# Designing a minibinder against endolysin

The binder covers a patch of endolysin where a helical stretch rich in serine, alanine and glycine lies beside a loop carrying a tryptophan and several lysines. The small residues leave backbone within reach of a partner, the tryptophan offers a broad ring for packing, and the lysines bring positive charge.

Target sequence: MMQISSNGITRLKREEGERLKAYPDSRGIPTIGVGHTGKVDGKPVVSGMTITAEKSSELLKEDLQWVEDAISSLVRVPLNQNQYDALCSLIFNIGKSAFAGSTVLRQLNLKNYQAAADAFLLWKKAGKDPDILLPRRRRERALFLS

Starting binder, 80 residues: DRLERGAESLEPAAQSSDEAELARAFEFGVRLHRYLRARGRRDDADFVRHQLRAMIEQGDFDDPELRRRYRALLAEVERE

Predicted starting complex, target first:
Amino acid sequence: MMQISSNGITRLKREEGERLKAYPDSRGIPTIGVGHTGKVDGKPVVSGMTITAEKSSELLKEDLQWVEDAISSLVRVPLNQNQYDALCSLIFNIGKSAFAGSTVLRQLNLKNYQAAADAFLLWKKAGKDPDILLPRRRRERALFLS
Amino acid sequence: DRLERGAESLEPAAQSSDEAELARAFEFGVRLHRYLRARGRRDDADFVRHQLRAMIEQGDFDDPELRRRYRALLAEVERE
Repeated sequence: MMQISSNGITRLKREEGERLKAYPDSRGIPTIGVGHTGKVDGKPVVSGMTITAEKSSELLKEDLQWVEDAISSLVRVPLNQNQYDALCSLIFNIGKSAFAGSTVLRQLNLKNYQAAADAFLLWKKAGKDPDILLPRRRRERALFLS
Repeated sequence: DRLERGAESLEPAAQSSDEAELARAFEFGVRLHRYLRARGRRDDADFVRHQLRAMIEQGDFDDPELRRRYRALLAEVERE
């Protein structure tokens, strides 16, 4: 059973950033840790909430489970560790539905690994900014191809 | 013929930051999904359905009437 590597975790924290005090994301959603918007010890994230670095890592491990489950259920072809880590980073950012409908997944399940890597670059917009995520996608593509 | 090739062109339009282009992509996607289903192209229709859901979940539509309408259309698509 594949799991995200320690390098993959480090890279994901670098891409997402880690904040131990709750903050609103670009859409105003209360967020904490490494992009965490779900509950913390059964309570919703609210303004003023703080967590420890250890709690932040625990939340990230929880939040990665749905990503790893998505890969397990949707990807039907072999992945090396770098490809797996890159997909984790992409899916964590874009969500399961977006990945399930993506050219990345479609090409990947045809064993078209180069085309799958190139398709990461399609997922570049955030809000009204049409390409703010393109540098991140290029880093993920490079990891996938390494 | 145009609908048969539409899956390849839908994903770039679905990633537009322009609401008018997103709206056109969503409506085209609904027609494409139904077309693909009618032709027995289940896997292709499933990919289109996921794209439609993703456009709704990413919250890119600012107009609340458009959001309501497209959520209703998505619900229809997902019941099929």

All structures and binding outcomes here are computed predictions, untested by experiment.

In the starting model, the binder meets the target through its first and third helices and nearby loops. Each step changes the parent sequence, meaning the best design so far, and is compared with it. Changed residues always belong to the binder, and residues numbered above 80 to the target.

## Step 1

Is the variant with glutamate 57 to histidine and aspartate 62 to lysine predicted to bind more or less avidly than the parent sequence? Far less avidly.

Binder Glu57 hydrogen bonds to target Ser97, and Asp62 forms a salt bridge with target Lys128. The variant has no reliable bound arrangement. Placing lysine opposite lysine may cause repulsion, but the effects of the two changes cannot be separated.

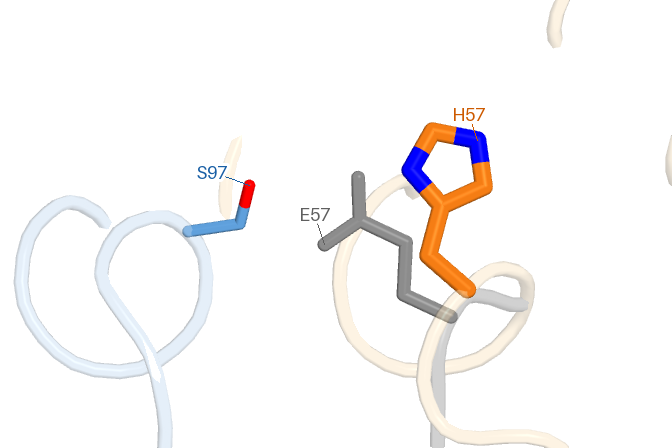
Glutamate 57 to histidine near target Ser97, overlaid on the parent pose, with the old side chain gray, the new one orange and the target blue. Only one of the repeated predictions is pictured each time, with dashes for its possible hydrogen bonds; the text follows the consensus of the predictions, so the two can differ.

## Step 2

Are serine 17 to threonine and alanine 54 to methionine predicted to strengthen or weaken binding? To weaken it greatly.

Binder Ser17 rests against target Lys128, while Ala54 fits against target Ser97 and Ala98. With both enlarged, the binder's placement becomes uncertain. Methionine may be too bulky for the alanine's space, though threonine could also contribute.

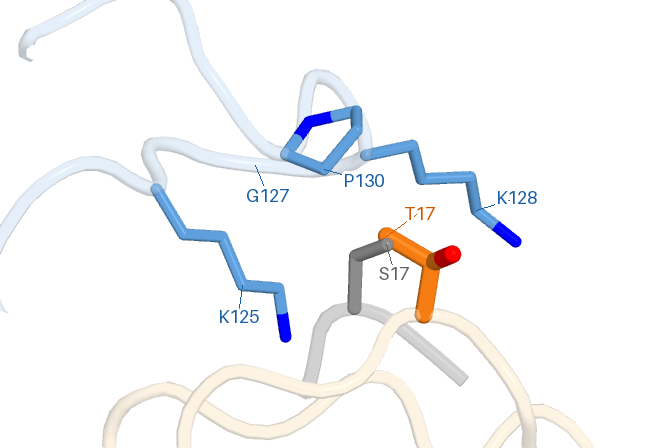
Serine 17 to threonine, with target Lys125, Gly127 and Lys128.

## Step 3

Is the variant with glutamate 11 to leucine and glutamate 57 to leucine worse at binding? Yes, it is predicted to be much worse.

Binder Glu11 hydrogen bonds to target Trp123 and to both the backbone and side chain of Thr103. Leucine can make neither these bonds nor the one from Glu57 to Ser97, which may explain why no convincing complex emerges.

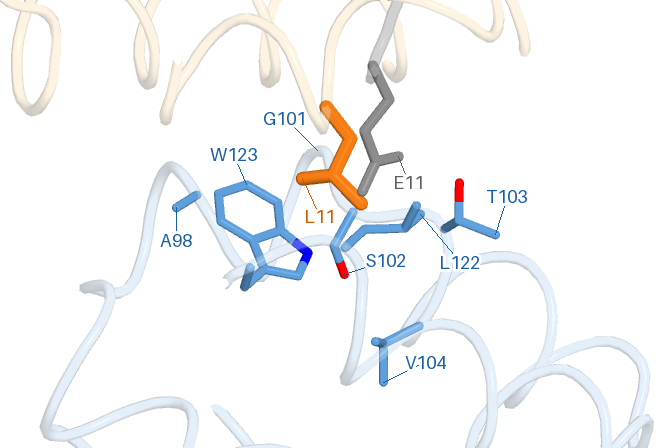
Glutamate 11 to leucine on the parent pose, with target Ser102, Thr103 and Trp123.

## Step 4

What follows for target engagement from serine 16 to asparagine and arginine 53 to proline? Much weaker engagement is expected.

Binder Ser16 only grazes target Lys125, whereas Arg53 lies against target Ser97. The variant cannot be placed with confidence. Proline lacks the backbone hydrogen that a helix uses for bonding, so distortion of the third helix is a plausible cause.

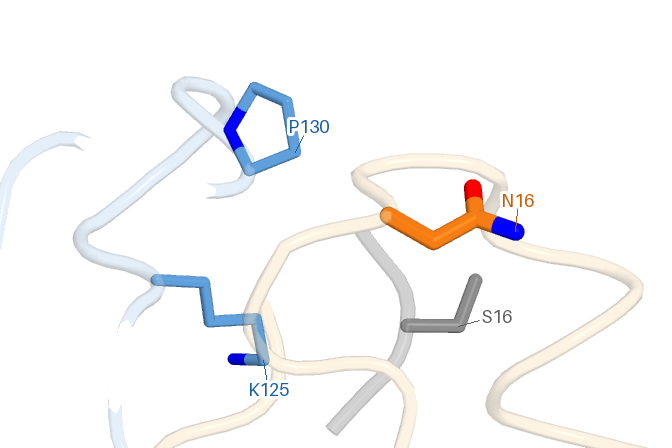
Serine 16 to asparagine on the parent pose, with target Lys125 and Pro130.

## Step 5

What do glutamate 11 to tryptophan and arginine 53 to asparagine do to binding? They sharply weaken predicted binding.

The changes remove the carboxylate that bonds to target Thr103 and Trp123 and shorten a side chain resting on Ser97. No dependable pose results. A large ring probably fits the glutamate's polar site poorly.

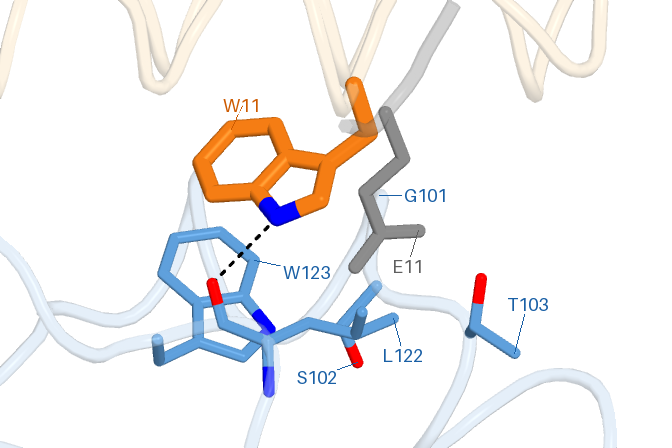
Glutamate 11 to tryptophan, with target Thr103, Leu122 and Trp123.

## Step 6

Does predicted binding rise after phenylalanine 47 to serine and histidine 50 to tryptophan? Yes, it rises.

Binder Phe47 covers target Ala100, Gly101 and Arg106, and serine trades that packing for a hydrogen bond to Arg106. One helical turn along, His50 touches Ala100, while tryptophan spans both Ser97 and Ala100. A broad ring may suit this stretch of small side chains, although either change could supply the gain. Both enter the parent sequence.

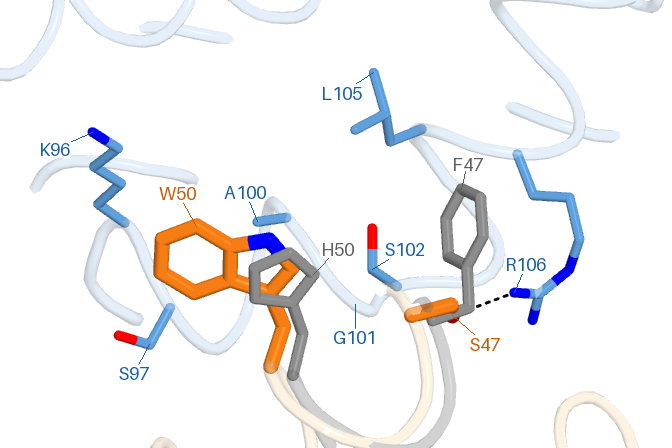
Phenylalanine 47 to serine and histidine 50 to tryptophan, with target Ser97, Ala100, Gly101 and Arg106.

## Step 7

With tryptophan 50 to lysine and arginine 53 to glutamine, should we expect more or less avid binding? Far less avid binding is predicted.

In the parent sequence, Trp50 and Arg53 both lean on target Ser97, and Trp50 also covers Ala100. The variant has no trustworthy placement. Loss of the flat aromatic surface may matter, as may the shorter reach of glutamine.

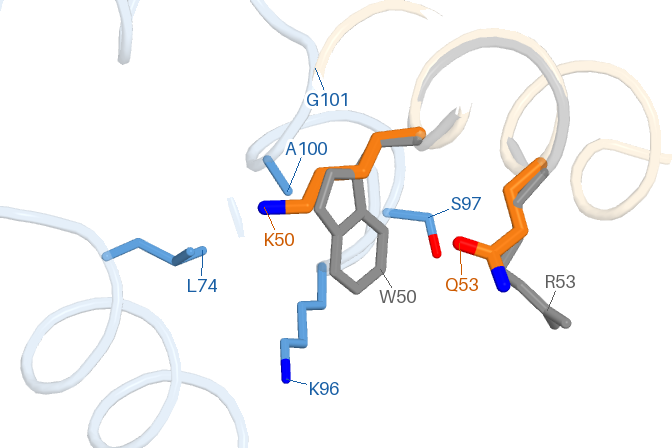
Tryptophan 50 to lysine and arginine 53 to glutamine on the parent pose, with target Lys96, Ser97 and Ala100.

## Step 8

Is glutamine 51 to methionine predicted to strengthen or weaken binding? To strengthen it.

Binder Gln51 touches target Gly101 and hydrogen bonds to its backbone. Methionine gives up the bond, keeps the packing and also reaches Trp123. Its flexible, sulfur-containing chain plausibly suits the aromatic ring.

Elsewhere, binder Gln15 gains a hydrogen bond to the Lys125 backbone, Ser17 settles against Gly127 and Ser47 against Gly101, while binder Asp60 loses its salt bridge to Lys125. The benefit may therefore be spread across the interface. Met51 is carried forward.

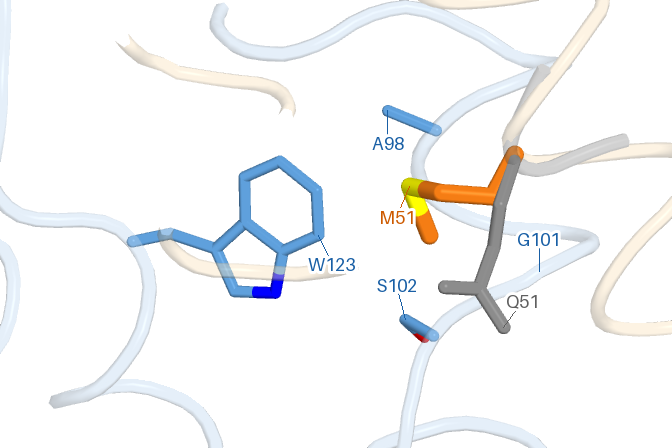
Glutamine 51 to methionine, with target Gly101 and Trp123.

## Step 9

Do glutamate 11 to valine and serine 17 to aspartate make a worse binder? Yes, a far worse one in the prediction.

Valine cannot reproduce the hydrogen bonds from Glu11 to target Thr103 and Trp123. Aspartate puts a charge where Ser17 now bonds to the backbone of target Gly127. Either could account for the lack of a well-defined complex.

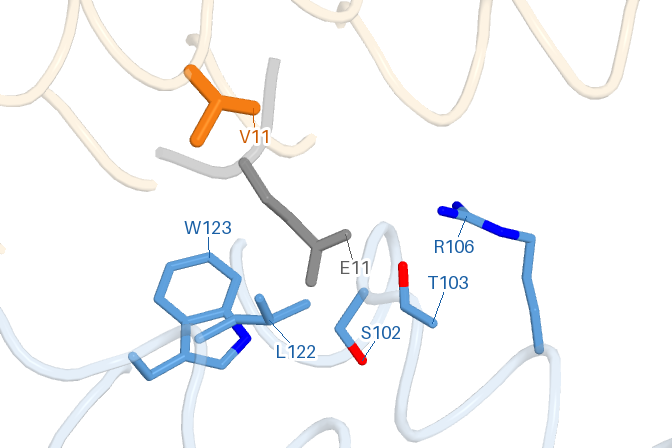
Glutamate 11 to valine, with target Ser102, Thr103 and Trp123.

## Step 10

How should arginine 53 to serine and glutamate 57 to leucine affect target engagement? Predicted engagement is much weaker.

Binder Arg53 packs against target Ser97 and Glu57 hydrogen bonds to it, but their replacements hardly reach it. Binder Gln15 also loses its bonds to the Leu122 and Lys125 backbones and its packing against Lys125. Binder Asp60 and Asp62 regain salt bridges to Lys125 and Lys128, apparently without making up the loss.

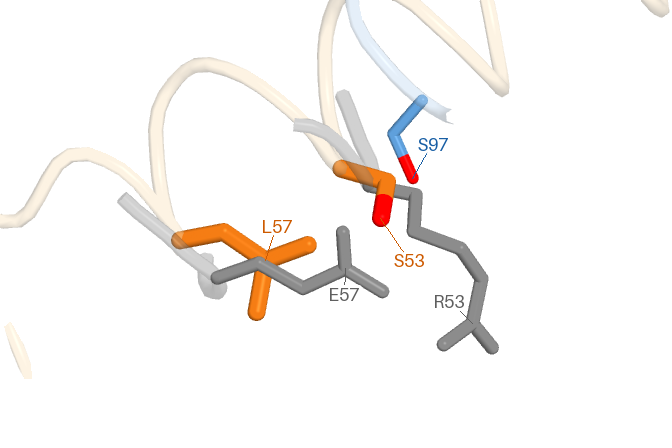
Arginine 53 to serine and glutamate 57 to leucine, with target Ser97.

## Step 11

What does methionine 51 to histidine do to binding? It greatly weakens modelled binding.

Like methionine, histidine contacts target Gly101 and Trp123, and it adds a hydrogen bond to the Gly101 backbone. Binder Ser47 switches from packing against Gly101 to bonding with it, Trp50 gains contact with it, and Gln15 loses its bond to the Lys125 backbone.

These contacts do not readily explain so large a drop. Since glutamine and histidine both bond to Gly101 yet trail methionine, the site may prefer a nonpolar chain.

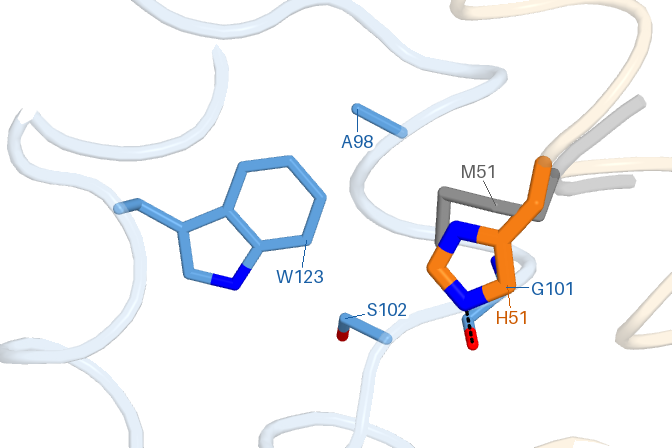
Methionine 51 to histidine, with target Gly101 and Trp123.

## Step 12

Does predicted binding rise after glutamine 15 to lysine? No, it falls steeply.

Binder Gln15 hydrogen bonds to the backbones of target Leu122, Lys124 and Lys125 and lies against Trp123 and Lys125. With lysine the binder adopts a different pose, in which Lys15 makes a backbone hydrogen bond with target Asn93. An amide can both donate and accept hydrogen bonds, whereas lysine's side chain only donates, and its charge probably suits this lysine-rich loop poorly.

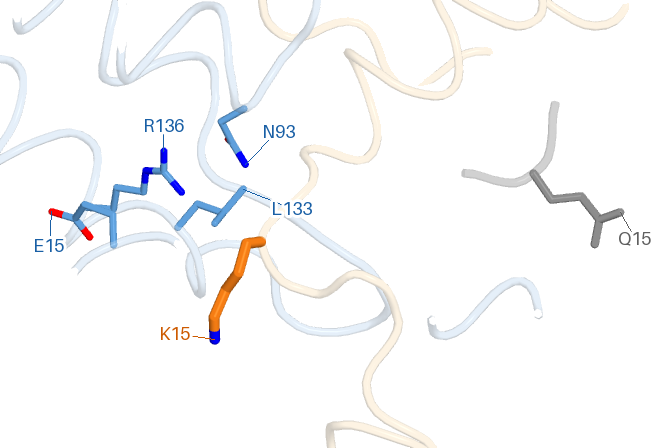
Glutamine 15 to lysine, with the parent binder overlaid on the new pose near target Glu15, Asn93, Leu133 and Arg136.

## Step 13

Would glutamine 15 to tyrosine with alanine 54 to valine give more or less avid binding? Much less avid, by prediction.

Tyrosine replaces the amide that holds the target loop's backbone, and valine adds a branched side chain where alanine sits against target Ser97 and Ala98. The bound position is left unresolved. Lost bonds and crowding are both reasonable explanations.

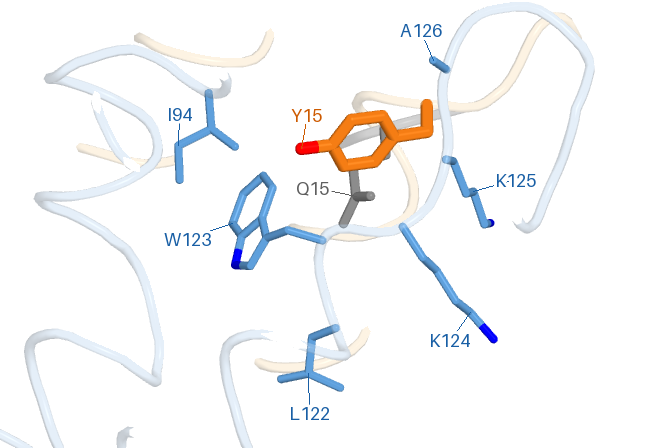
Glutamine 15 to tyrosine on the parent pose, with target Leu122, Trp123, Lys124 and Lys125.

## Step 14

Are serine 47 to asparagine and methionine 51 to valine predicted to strengthen or weaken binding? To weaken it severely.

Binder Ser47 and Met51 both touch target Gly101, and Met51 extends to Trp123. The variant yields no reliable complex. Valine is nonpolar but may be too short to reach the ring, and asparagine may add a penalty of its own.

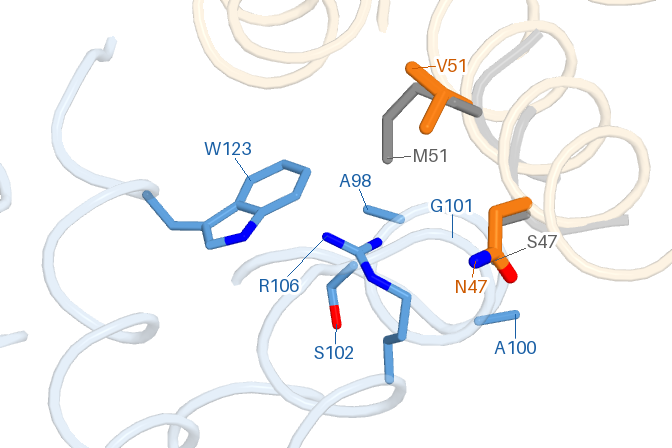
Methionine 51 to valine and serine 47 to asparagine, with target Gly101, Arg106 and Trp123.

## Step 15

Is the variant with glutamate 11 to tryptophan alone worse than the parent sequence? Yes, its predicted binding is far worse.

Binder Glu11 nestles against target Ser102, Thr103 and Trp123, bonding to the latter two, while the tryptophan variant has no credible placement. Unlike step 5, this step isolates the change. The site probably needs a compact hydrogen bond acceptor.

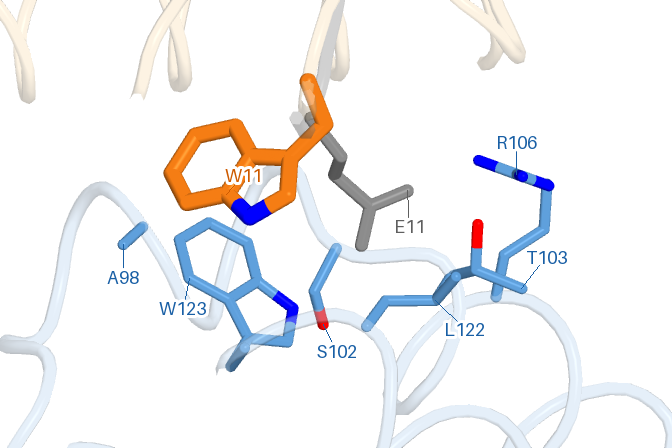
Glutamate 11 to tryptophan on the parent pose, with target Ser102, Thr103 and Trp123.

## Step 16

What consequence do glutamate 11 to threonine and proline 12 to glutamate have for engagement? It is expected to be much weaker.

Binder Pro12 only brushes target Lys125, so it has little direct contact to lose. Threonine is polar, but probably too short to replace the bonds from Glu11 to Thr103 and Trp123. The variant's pose is too uncertain to confirm this.

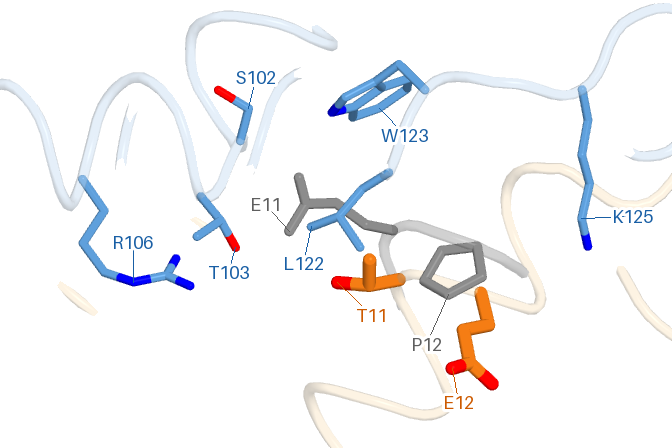
Glutamate 11 to threonine and proline 12 to glutamate on the parent pose, with target Thr103, Trp123 and Lys125.

## Step 17

What does glutamate 57 to leucine do on its own? It weakens predicted binding by a wide margin.

The hydrogen bond to target Ser97 gives way to a glancing contact. As in step 10, binder Gln15 loses its hold on Leu122 and Lys125, while Asp60 and Asp62 regain their salt bridges. This change is thus sufficient for that rearrangement, suggesting that Glu57 helps position the whole binder.

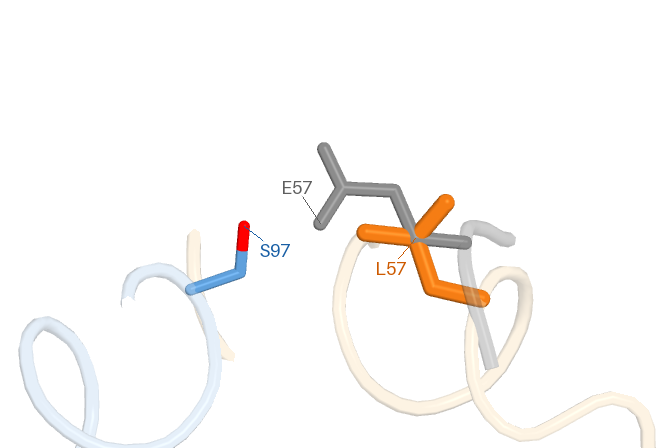
Glutamate 57 to leucine, with target Ser97.

## Step 18

Does predicted binding rise after proline 12 to aspartate and glutamate 27 to aspartate? Yes, it does.

Where binder Pro12 scarcely meets target Lys125, aspartate forms a salt bridge with it. Position 27, on the binder's second helix, has no persistent target contact before or after. The new charge pair is the likelier source of the gain, though it is not tested alone. Both changes join the parent sequence.

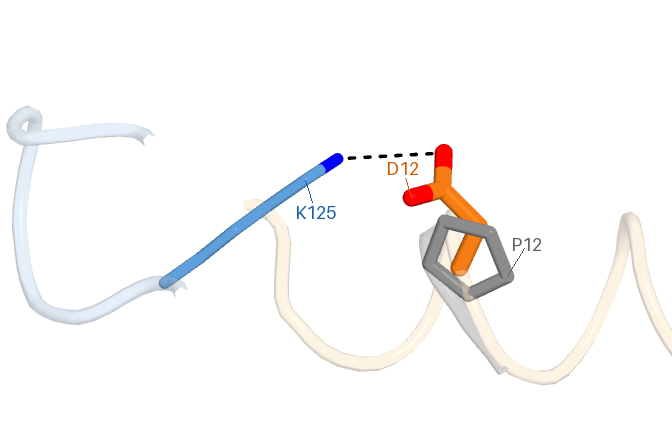
Proline 12 to aspartate, with target Lys125.

## Step 19

Is the variant with glutamate 8 to leucine and glutamine 15 to tyrosine expected to bind more or less avidly? Far less avidly.

Binder position 8 stays peripheral, skimming target Thr103 and Arg106 as glutamate, and Thr103 and Leu122 as leucine. Tyr15 bonds to the backbone of target Ile94 and packs against Ala98 and Trp123, but lacks glutamine's bonds to Leu122, Lys124 and Lys125. Releasing that loop is the more probable cause.

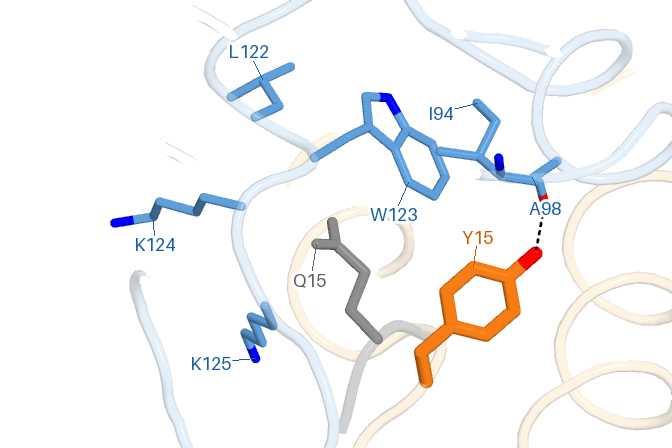
Glutamine 15 to tyrosine, with target Ile94, Ala98, Trp123 and Lys125.

## What the predictions favor

The best design comes from step 18: DRLERGAESLEDAAQSSDEAELARAFDFGVRLHRYLRARGRRDDADSVRWMLRAMIEQGDFDDPELRRRYRALLAEVERE

It carries proline 12 to aspartate, glutamate 27 to aspartate, phenylalanine 47 to serine, histidine 50 to tryptophan and glutamine 51 to methionine. Its interface is modelled with confidence, and its predicted binding is far better than that of the starting design.

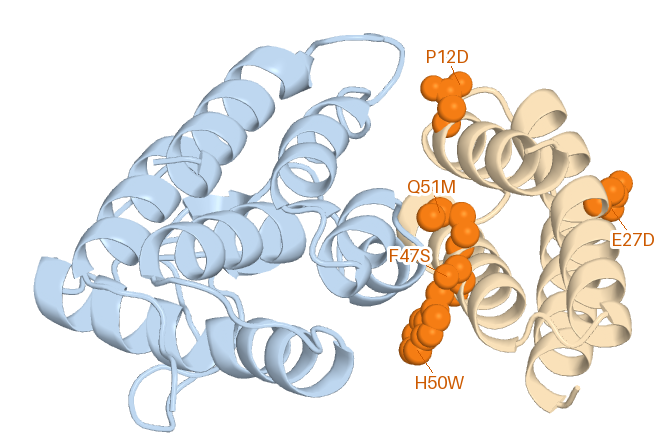
The final complex, with the target pale blue, the binder pale orange and side chains that differ from the start as orange spheres.

The predictions favor three polar anchors on the binder: glutamate at 11 for target Thr103 and Trp123, glutamine at 15 for the backbone of Leu122, Lys124 and Lys125, and glutamate at 57 for Ser97. They also favor a long, flexible, nonpolar side chain at 51, with methionine lying against Gly101 and Trp123. Each of these preferences is supported by a change made alone.

Evidence from paired changes is less direct. It favors tryptophan at 50 together with serine at 47 over the target's helical stretch, a small alanine at 54, and aspartate at 12 facing Lys125.

The predictions argue against replacing the anchors with hydrophobic, aromatic or positively charged residues and, more tentatively, against crowding position 54 or putting proline in the third helix. An extra hydrogen bond or salt bridge appears worthwhile only when the anchors keep their hold on the target.